Substitutions in an antibody Fv directed at a RepL domain-containing protein

The target was a plasmid replication protein RepL domain-containing protein from Bacillota.

Target sequence: MYWAAIIRETFSKLYKDNINGAGYRVFFFLCSEANIDTNIASVSQKRIAEVLGMNKSTVSKAIHLLLDDQYLARTSSGFMINPNLIYAGKGYENEREALREDFSDNLTKIGINQKFELDEETGQLEEPFR

Starting Fv, with heavy (HC) and light (LC) chains each numbered sequentially: VH: EVKLLESGPGLVQPSQTLSLTCTVSGFSLTSYSVSWVRQPPGKGLEWIAAIRHNGIKEYNSALKSRLSINRDTSKSQVFLKMNSLQTEDTAIYFCTRWRRSYALDYWGPGTMVTVSS VL: DIQMTQSPPSLSASLGDKVTITCQASQDVLNYLAWYQQKPGKAPRQLIRYVSKLSLGTPSRFSGSGSGRDFSFSISNVASEDIASYYCLQNVNLATFGAGTKLEIK

Folding the sequences together gives this model.
């Protein structure tokens, strides 16, 4: 499969958040490496640095920004791309809903509140408490 | 329309095994979890088991040794078994839909199970 | 496991009163805290999820607040149809209900 799906409001989040050029490069690299069934990219920060020609501190800072704004969640097997934003594969509706539940569970396992979720009826990213 | 419906034996004897079925419609078992909650007469609600959207099974720690939850996703059914029944297991048993962000949002009407000799 | 301590176990109110029910968790529940109403002989009904978000069809006189381990549920302008038992629920790790609160109207 040579294409992925992006939620339209993800573009708005990307330009509104404080993501720098290194952050965009690291994010898109992880999206390209993500497993089409799990949304998980199983790549080391060392490998990211090698492929992108960045020093390790730049990659670490980029990943910190991506985690803080929840473009990613840490898992035991890598970085999960937030399926409220992007699907690495095409995914049918039930599969997309299951991935979003997996992402919520991955955040819960490490004690992190989920900051936003996709409302599929409106296509908007909404805070859970509104 | 989301619906859940419990079915079970009604009356069972002590030491027997309880078998309950929850039949669901309006959602996929691969997208949502289903939980079982029981309520003894005149008492509060007790969560007892769940089967997650991804098939992971979760049990109330105090009851875990007697419980087994399974599902058939193609038939939209969830099954609960409870071994070694005692009179204290007399309760209304509810199945309910669950997701992390929605908690237990839809409930069946419940089925009464009486454990008596 | 997470323990949920709900208070009070019962309360009596006059029509039009404001009542408050509390739940305390034994550890942080990451805002996965919901409130349920149950009338005799019926299945529970979700009133509030995510601490304070009203579920569909919940009247605005119901409210929830709190964070971390400490949560409150309030009914303003209590009506006769509010006679019920009320339960909090955490669903961050397994799930645990509070012991419940019976509300009676004088």
């Amino acid at each position: 499969m040579y294409w992925a799906a992006i939620i339209r409001e993800t573009f708005s989040k990307l330009y509104k958040d404080n993501i720098n050029g290194a952050g965009y490069r690291v994010f898109f690299f992880l999206c390209s490496e993500a497993n089409i069934d799990t949304n998980i990219a199983s790549v080391s920060q060392k490998r990211i640095a090698e492929v992108l020609g960045m020093n390790k501190s730049t990659v670490s800072k980029a990943i910190h920004l991506l985690l803080d704004d929840q473009y990613l969640a840490r898992t035991s097997s890598g970085f999960m791309i937030n399926p409220n934003l992007i699907y690495a594969g095409k995914g049918y509706e039930n599969e997309r809903e299951a991935l979003r539940e997996d992402f919520s569970d991955n955040l819960t396992k490490i004690g992190i509140n989920q900051k936003f979720e996709l409302d599929e009826e409106t296509g908007q990213l909404e805070e859970p408490f509104r | 329309e989301v619906k859940l419906l419990e079915s079970g034996p009604g009356l069972v004897q002590p030491s027997q095994t309880l078998s309950l079925t929850c039949t669901v419609s309006g959602f996929s078992l691969t997208s949502y979890s289903v939980s079982w909650v029981r309520q003894p007469p005149g008492k509060g609600l007790e969560w007892i088991a769940a089967i997650r959207h991804n098939g992971i099974k979760e049990y109330n720690s105090a009851l875990k040794s007697r419980l087994s939850i399974n599902r058939d996703t193609s038939k939209s059914q969830v099954f609960l078994k409870m071994n070694s029944l005692q009179t204290e297991d007399t309760a209304i048993y509810f199945c309910t839909r669950w997701r992390r962000s929605y908690a237990l949002d839809y409930w069946g009407p419940g089925t009464m199970v009486t454990v008596s000799s | 496991d997470i323990q949920m301590t709900q208070s009070p176990p019962s309360l009596s109110a006059s029509l039009g009163d404001k009542v408050t029910i509390t739940c305390q968790a034994s550890q942080d529940v990451l805002n996965y805290l919901a409130w349920y109403q149950q009338k005799p002989g019926k299945a529970p009904r979700q009133l509030i999820r995510y601490v304070s978000k009203l579920s569909l069809g919940t009247p605005s006189r119901f409210s929830g607040s709190g964070s971390g381990r400490d949560f409150s549920f309030s009914i303003s302008n209590v009506a006769s149809e509010d006679i019920a038992s009320y339960y909090c629920l955490q669903n961050v790790n397994l799930a645990t209900f509070g012991a419940g609160t019976k509300l009676e109207i004088k």

None of these antibodies was made or assayed; all structures and binding effects were predicted.

The first mutant, HC R99→K/LC S52→D, left the modelled interaction about the same, and the starting design remained the template. In CDR-H3, arginine had formed a salt bridge with target E101 and a hydrogen bond to the target E97 backbone, but lay near the like-charged target R100. Lysine only packed against target E101, while the CDR-L2 aspartate grazed target R130.

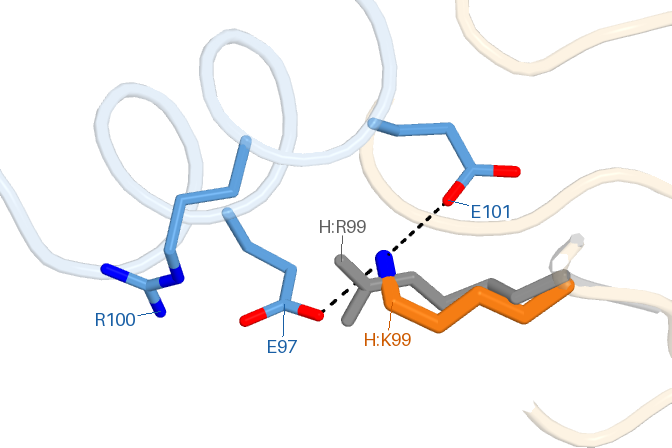
HC R99→K beside target E97, R100 and E101, with the old side chain gray, the new one orange and the target residues blue. Throughout, dashed lines are the polar contacts of just the one model drawn; the text counts only contacts that most of the models share.

HC Y32→F/R52→K/R100→D was far less likely to bind, by the model. HC Y32 had only brushed the target, whereas both arginines had paired with target D105, and HC R52 also with target E101. No reliable pose emerged, but placing aspartate against this acidic helix plausibly caused repulsion.

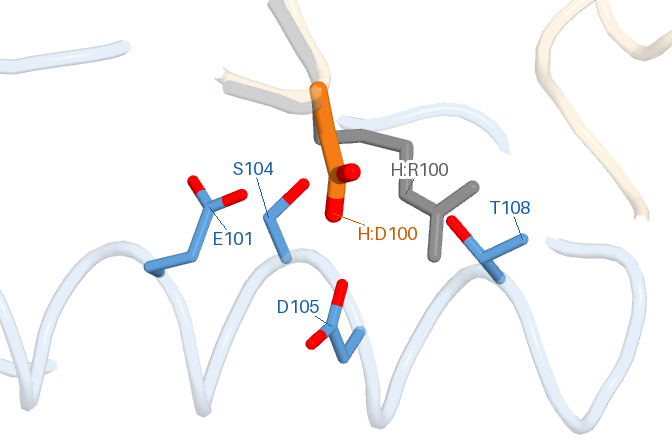
HC R100→D overlaid on the template pose, with target E101, S104, D105 and T108.

With LC Y50→N/S52→K, the modelled interface improved, and this mutant became the template. In CDR-L2, asparagine kept the tyrosine's contact with target F129 but not with P128. Lysine hydrogen-bonded to the backbone of target R130, where serine had made no lasting contact, and LC N31 engaged target N113. The lysine's reach may have helped, although neither substitution was tried alone.

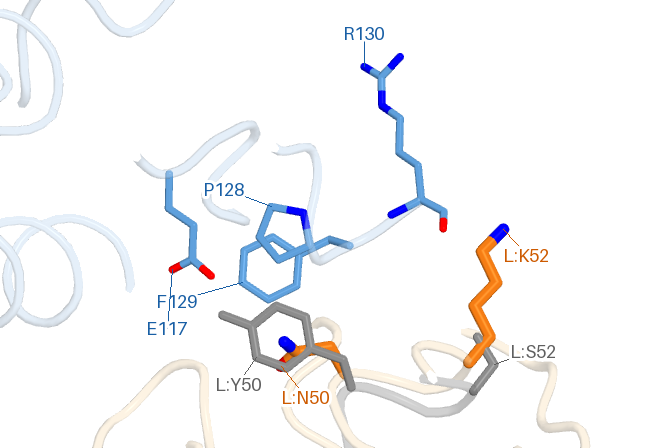
LC Y50→N/S52→K with target E117, P128, F129 and R130.

HC R99→T/LC N50→G was expected to hurt binding greatly. Threonine made only glancing contact with target E97 and E101, losing the arginine's hydrogen bond and salt bridge, and glycine gave up the packing on target F129. Both residues were probably too small to reach their partners. The hydrogen bond from HC S101 to target E117 also disappeared.

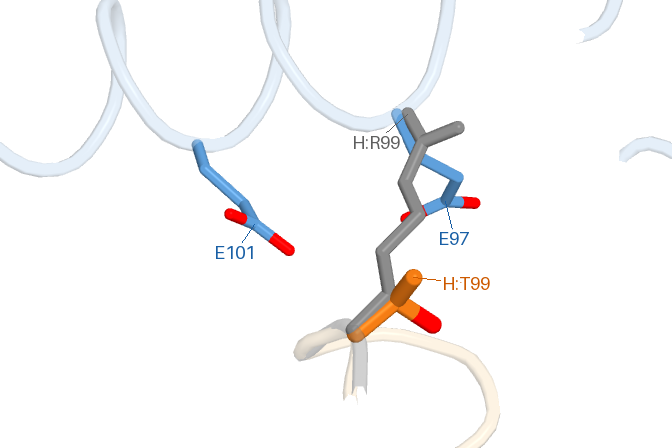
HC R99→T with target E97 and E101, the template overlaid on the mutant pose.

HC N54→R/S101→T strengthened the modelled interaction and was carried forward. In CDR-H2, arginine turned a marginal contact with target D102 into a salt bridge, and neighbouring HC H53 gained a hydrogen bond to the target A98 backbone. Threonine in CDR-H3 preserved the serine's bond to target E117, so the added charge seemed the likelier contributor, though it was not isolated.

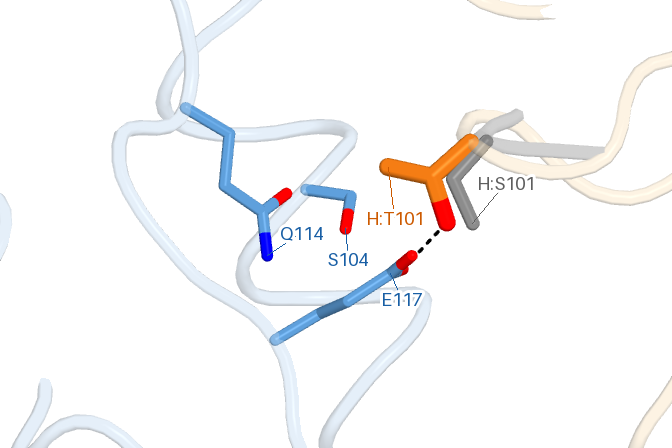
HC S101→T with target S104, Q114 and E117.

With HC R54→K/HC R100→Y/LC L30→R, the modelled interface deteriorated sharply. The template's arginines had formed salt bridges with target D102 and D105, respectively, and its CDR-L1 leucine had rested against target G111. The mutant could not be placed with confidence, leaving it unclear which of the three changes mattered most.

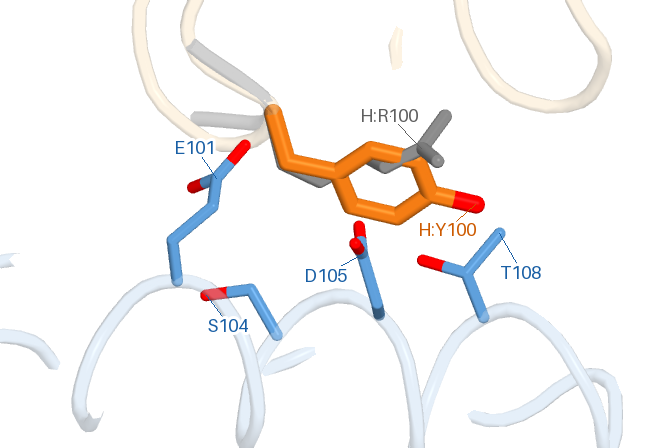
HC R100→Y overlaid on the template pose, with target E101, S104, D105 and T108.

The mutant HC R52→N/R54→D had a much weaker modelled interaction. These two CDR-H2 arginines had together paired with target E101, D102 and D105. No dependable pose was obtained, but neutralizing one charge and reversing the other presumably spoiled the loop's match to those carboxylates.

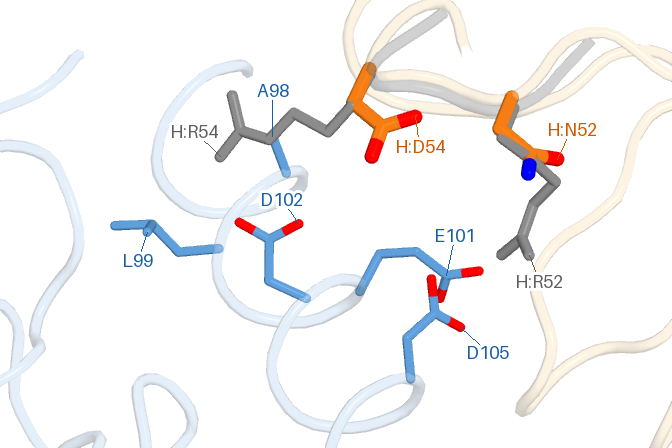
HC R52→N/R54→D overlaid on the template pose, with target A98, L99, E101, D102 and D105.

HC R99→M/LC N31→F was expected to hurt binding. Methionine still lay against target E101 but could supply neither the salt bridge nor the hydrogen bond to the target E97 backbone. Phenylalanine retained the asparagine's contacts with target N113 and F129, which pointed tentatively to the lost polar interactions of HC R99.

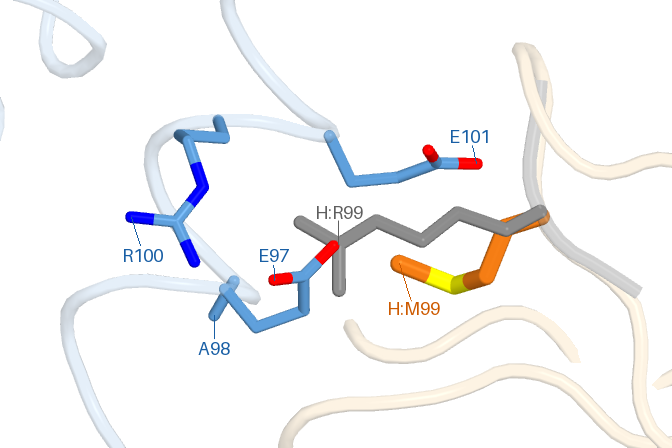
HC R99→M with target E97, A98, R100 and E101.

By the model, HC R54→N/R100→Y was much less likely to bind. Returning to asparagine removed the salt bridge to target D102. Tyrosine packed along target E101, S104, D105 and T108, but offered target D105 a hydrogen bond in place of a salt bridge. Broader packing apparently could not make up for two lost ion pairs.

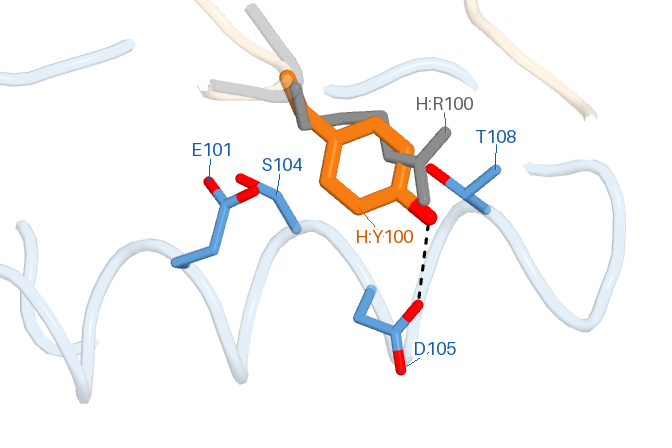
HC R100→Y with target E101, S104, D105 and T108.

HC K57→L/HC L104→I/LC Y32→L was expected to help binding and became the template. Neither HC position made persistent target contact before or after. In CDR-L1, tyrosine had skimmed target S104, T108 and Q114, whereas leucine packed on target F129, a suitable hydrophobic partner. LC L30 and LC N50 gained hydrogen bonds to target N113 and P128, respectively, while LC N31 released target N113. This rearrangement may explain the gain, though indirect HC effects remained possible.

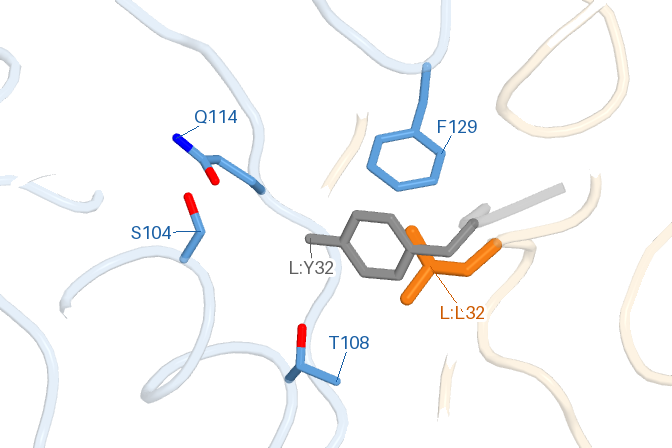
LC Y32→L with target S104, T108, Q114 and F129.

LC L30→H/N31→D weakened the modelled interaction considerably. Histidine kept the leucine's contact with target G111 but lost the packing on target T108 and the backbone hydrogen bond to target N113. Aspartate lay against target N113 and F129, while LC L32 shifted from target F129 to T108. The more polar pair may have unsettled the packing around that phenylalanine.

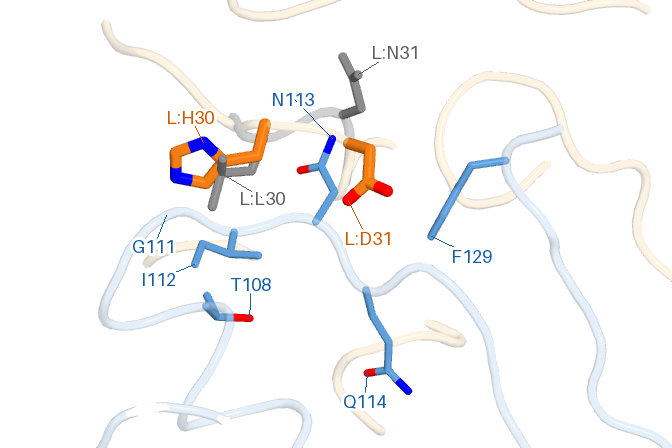
LC L30→H/N31→D with target T108, G111, I112, N113, Q114 and F129.

With HC T30→W/HC R100→N/LC L30→T, the modelled interface deteriorated markedly. Tryptophan in CDR-H1 remained as peripheral as the threonine it replaced. Asparagine hydrogen-bonded to target S104 and D105 but lacked the salt bridge, and LC T30 engaged target N113 without the leucine's packing on T108 and G111. Neutral hydrogen bonds seemed poor compensation for the lost charge and nonpolar contact.

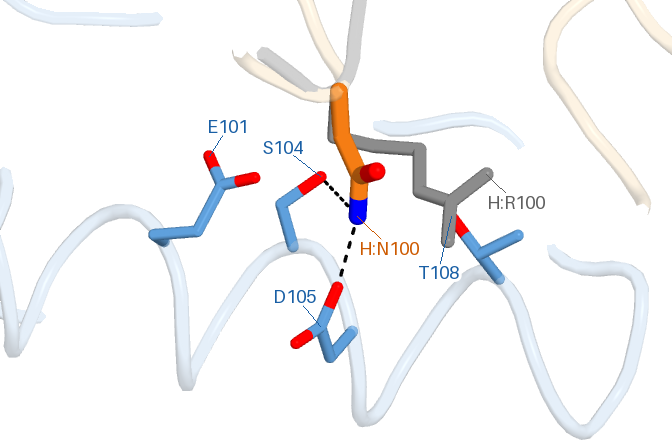
HC R100→N with target E101, S104, D105 and T108.

HC R99→D/LC R49→V was expected to hurt binding severely. The LC framework arginine had only grazed target E117 and P128, whereas HC R99 had bonded to target E97 and E101. No trustworthy pose was found; repulsion between aspartate and those glutamates was a reasonable, unproven explanation.

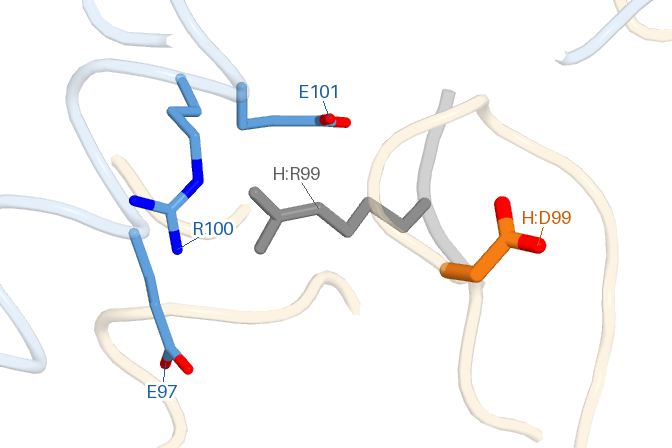
HC R99→D overlaid on the template pose, with target E97, R100 and E101.

For HC S31→E/LC L30→Y/LC N31→R, the modelled interaction became far weaker. Glutamate in CDR-H1 exchanged the serine's hydrogen bonds to target N94 and E97 for bonds to the backbone of target E95, R96 and E97. Tyrosine left target T108 and G111 for F129, and arginine moved to target P128 and R130. The pose shifted, and losses elsewhere, including a salt bridge from HC R54 to target E95, may have outweighed the new contacts.

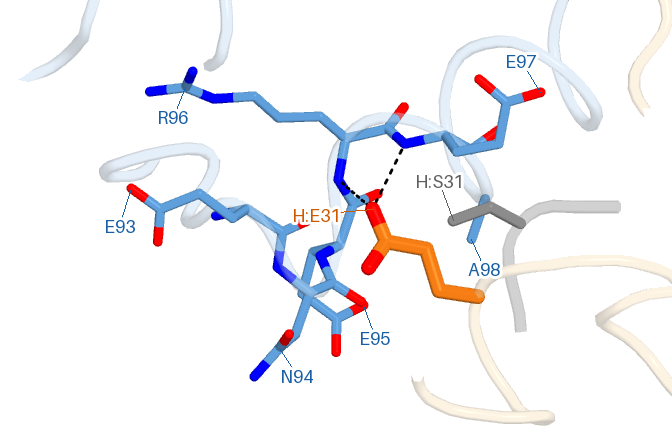
HC S31→E with target residues E93 through A98.

HC H53→L/HC Y102→K/LC L30→F made binding far less likely in the model. Histidine had hydrogen-bonded to target D102 and the A98 backbone, which a leucine side chain cannot do. HC Y102 had packed on target E117, and LC L30 on target T108 and G111. Without a credible mutant pose, the contacts could not single out a cause.

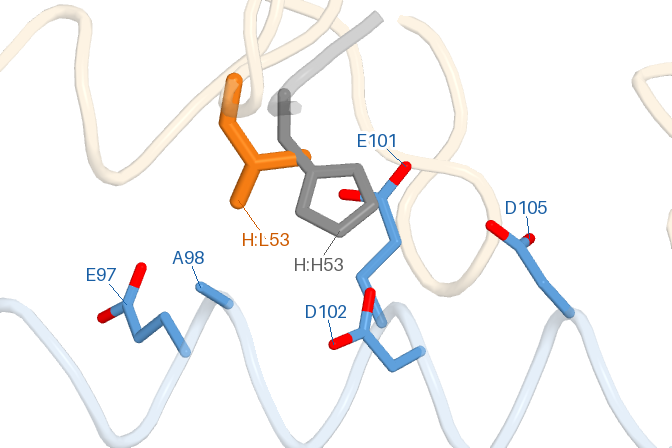
HC H53→L overlaid on the template pose, with target E97, A98, E101, D102 and D105.

HC R100→Q/T101→S weakened the modelled interaction. Glutamine kept the backbone hydrogen bond to target E101 and the packing on target T108, but not the salt bridge to target D105. Serine still bonded to target E117 but lost contact with target P128. Both the missing charge and the missing methyl group could have contributed.

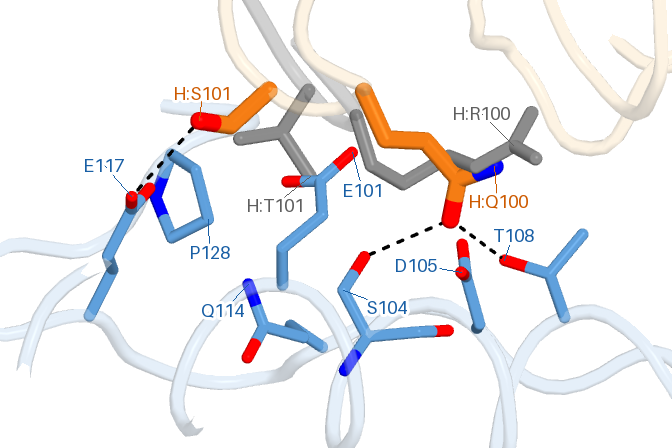
HC R100→Q/T101→S with target E101, S104, D105, T108, Q114, E117 and P128.

The best design overall therefore carried HC N54→R/K57→L/S101→T/L104→I and LC Y32→L/Y50→N/S52→K. By the model, it was far more likely to bind than the starting Fv, and its interface was predicted with confidence.

Final sequence: VH: EVKLLESGPGLVQPSQTLSLTCTVSGFSLTSYSVSWVRQPPGKGLEWIAAIRHRGILEYNSALKSRLSINRDTSKSQVFLKMNSLQTEDTAIYFCTRWRRTYAIDYWGPGTMVTVSS VL: DIQMTQSPPSLSASLGDKVTITCQASQDVLNLLAWYQQKPGKAPRQLIRNVKKLSLGTPSRFSGSGSGRDFSFSISNVASEDIASYYCLQNVNLATFGAGTKLEIK

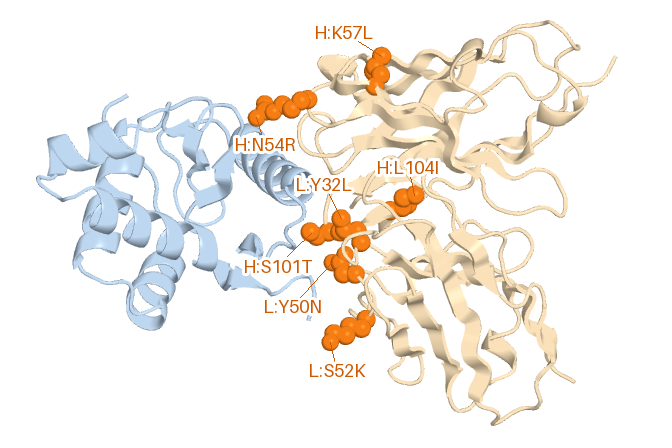
The final complex, with the target pale blue, the binder pale orange and side chains differing from the start as orange spheres.

Taken together, the predictions favored a positively charged HC surface against the target's acidic helix. Arginines carried this region: HC R52 and HC R100 paired with target D105, HC R54 with target E95 and D102, and HC R99 with target E101. Lysine appeared tolerable at HC 99 in the one mutant that carried it. Around these charges, the favored design used hydrogen-bonding side chains, with HC S31 at target N94 and E97, HC H53 at target A98 and D102, and HC T101 at target E117.

On the LC, the predictions favored leucine at position 30 against target T108 and G111, leucine at 32 against target F129, and asparagine at 31 and 50 beside the same ring. Lysine at LC 52 accompanied a gain but was not among the main final contacts. They disfavored acidic or neutral replacements for the four HC arginines, and every mutant that replaced LC L30 fared much worse. Because substitutions always came in groups, these preferences were inferred from recurring patterns, the clearest being that added packing or hydrogen bonds did not rescue mutants that gave up positive charge against the helix.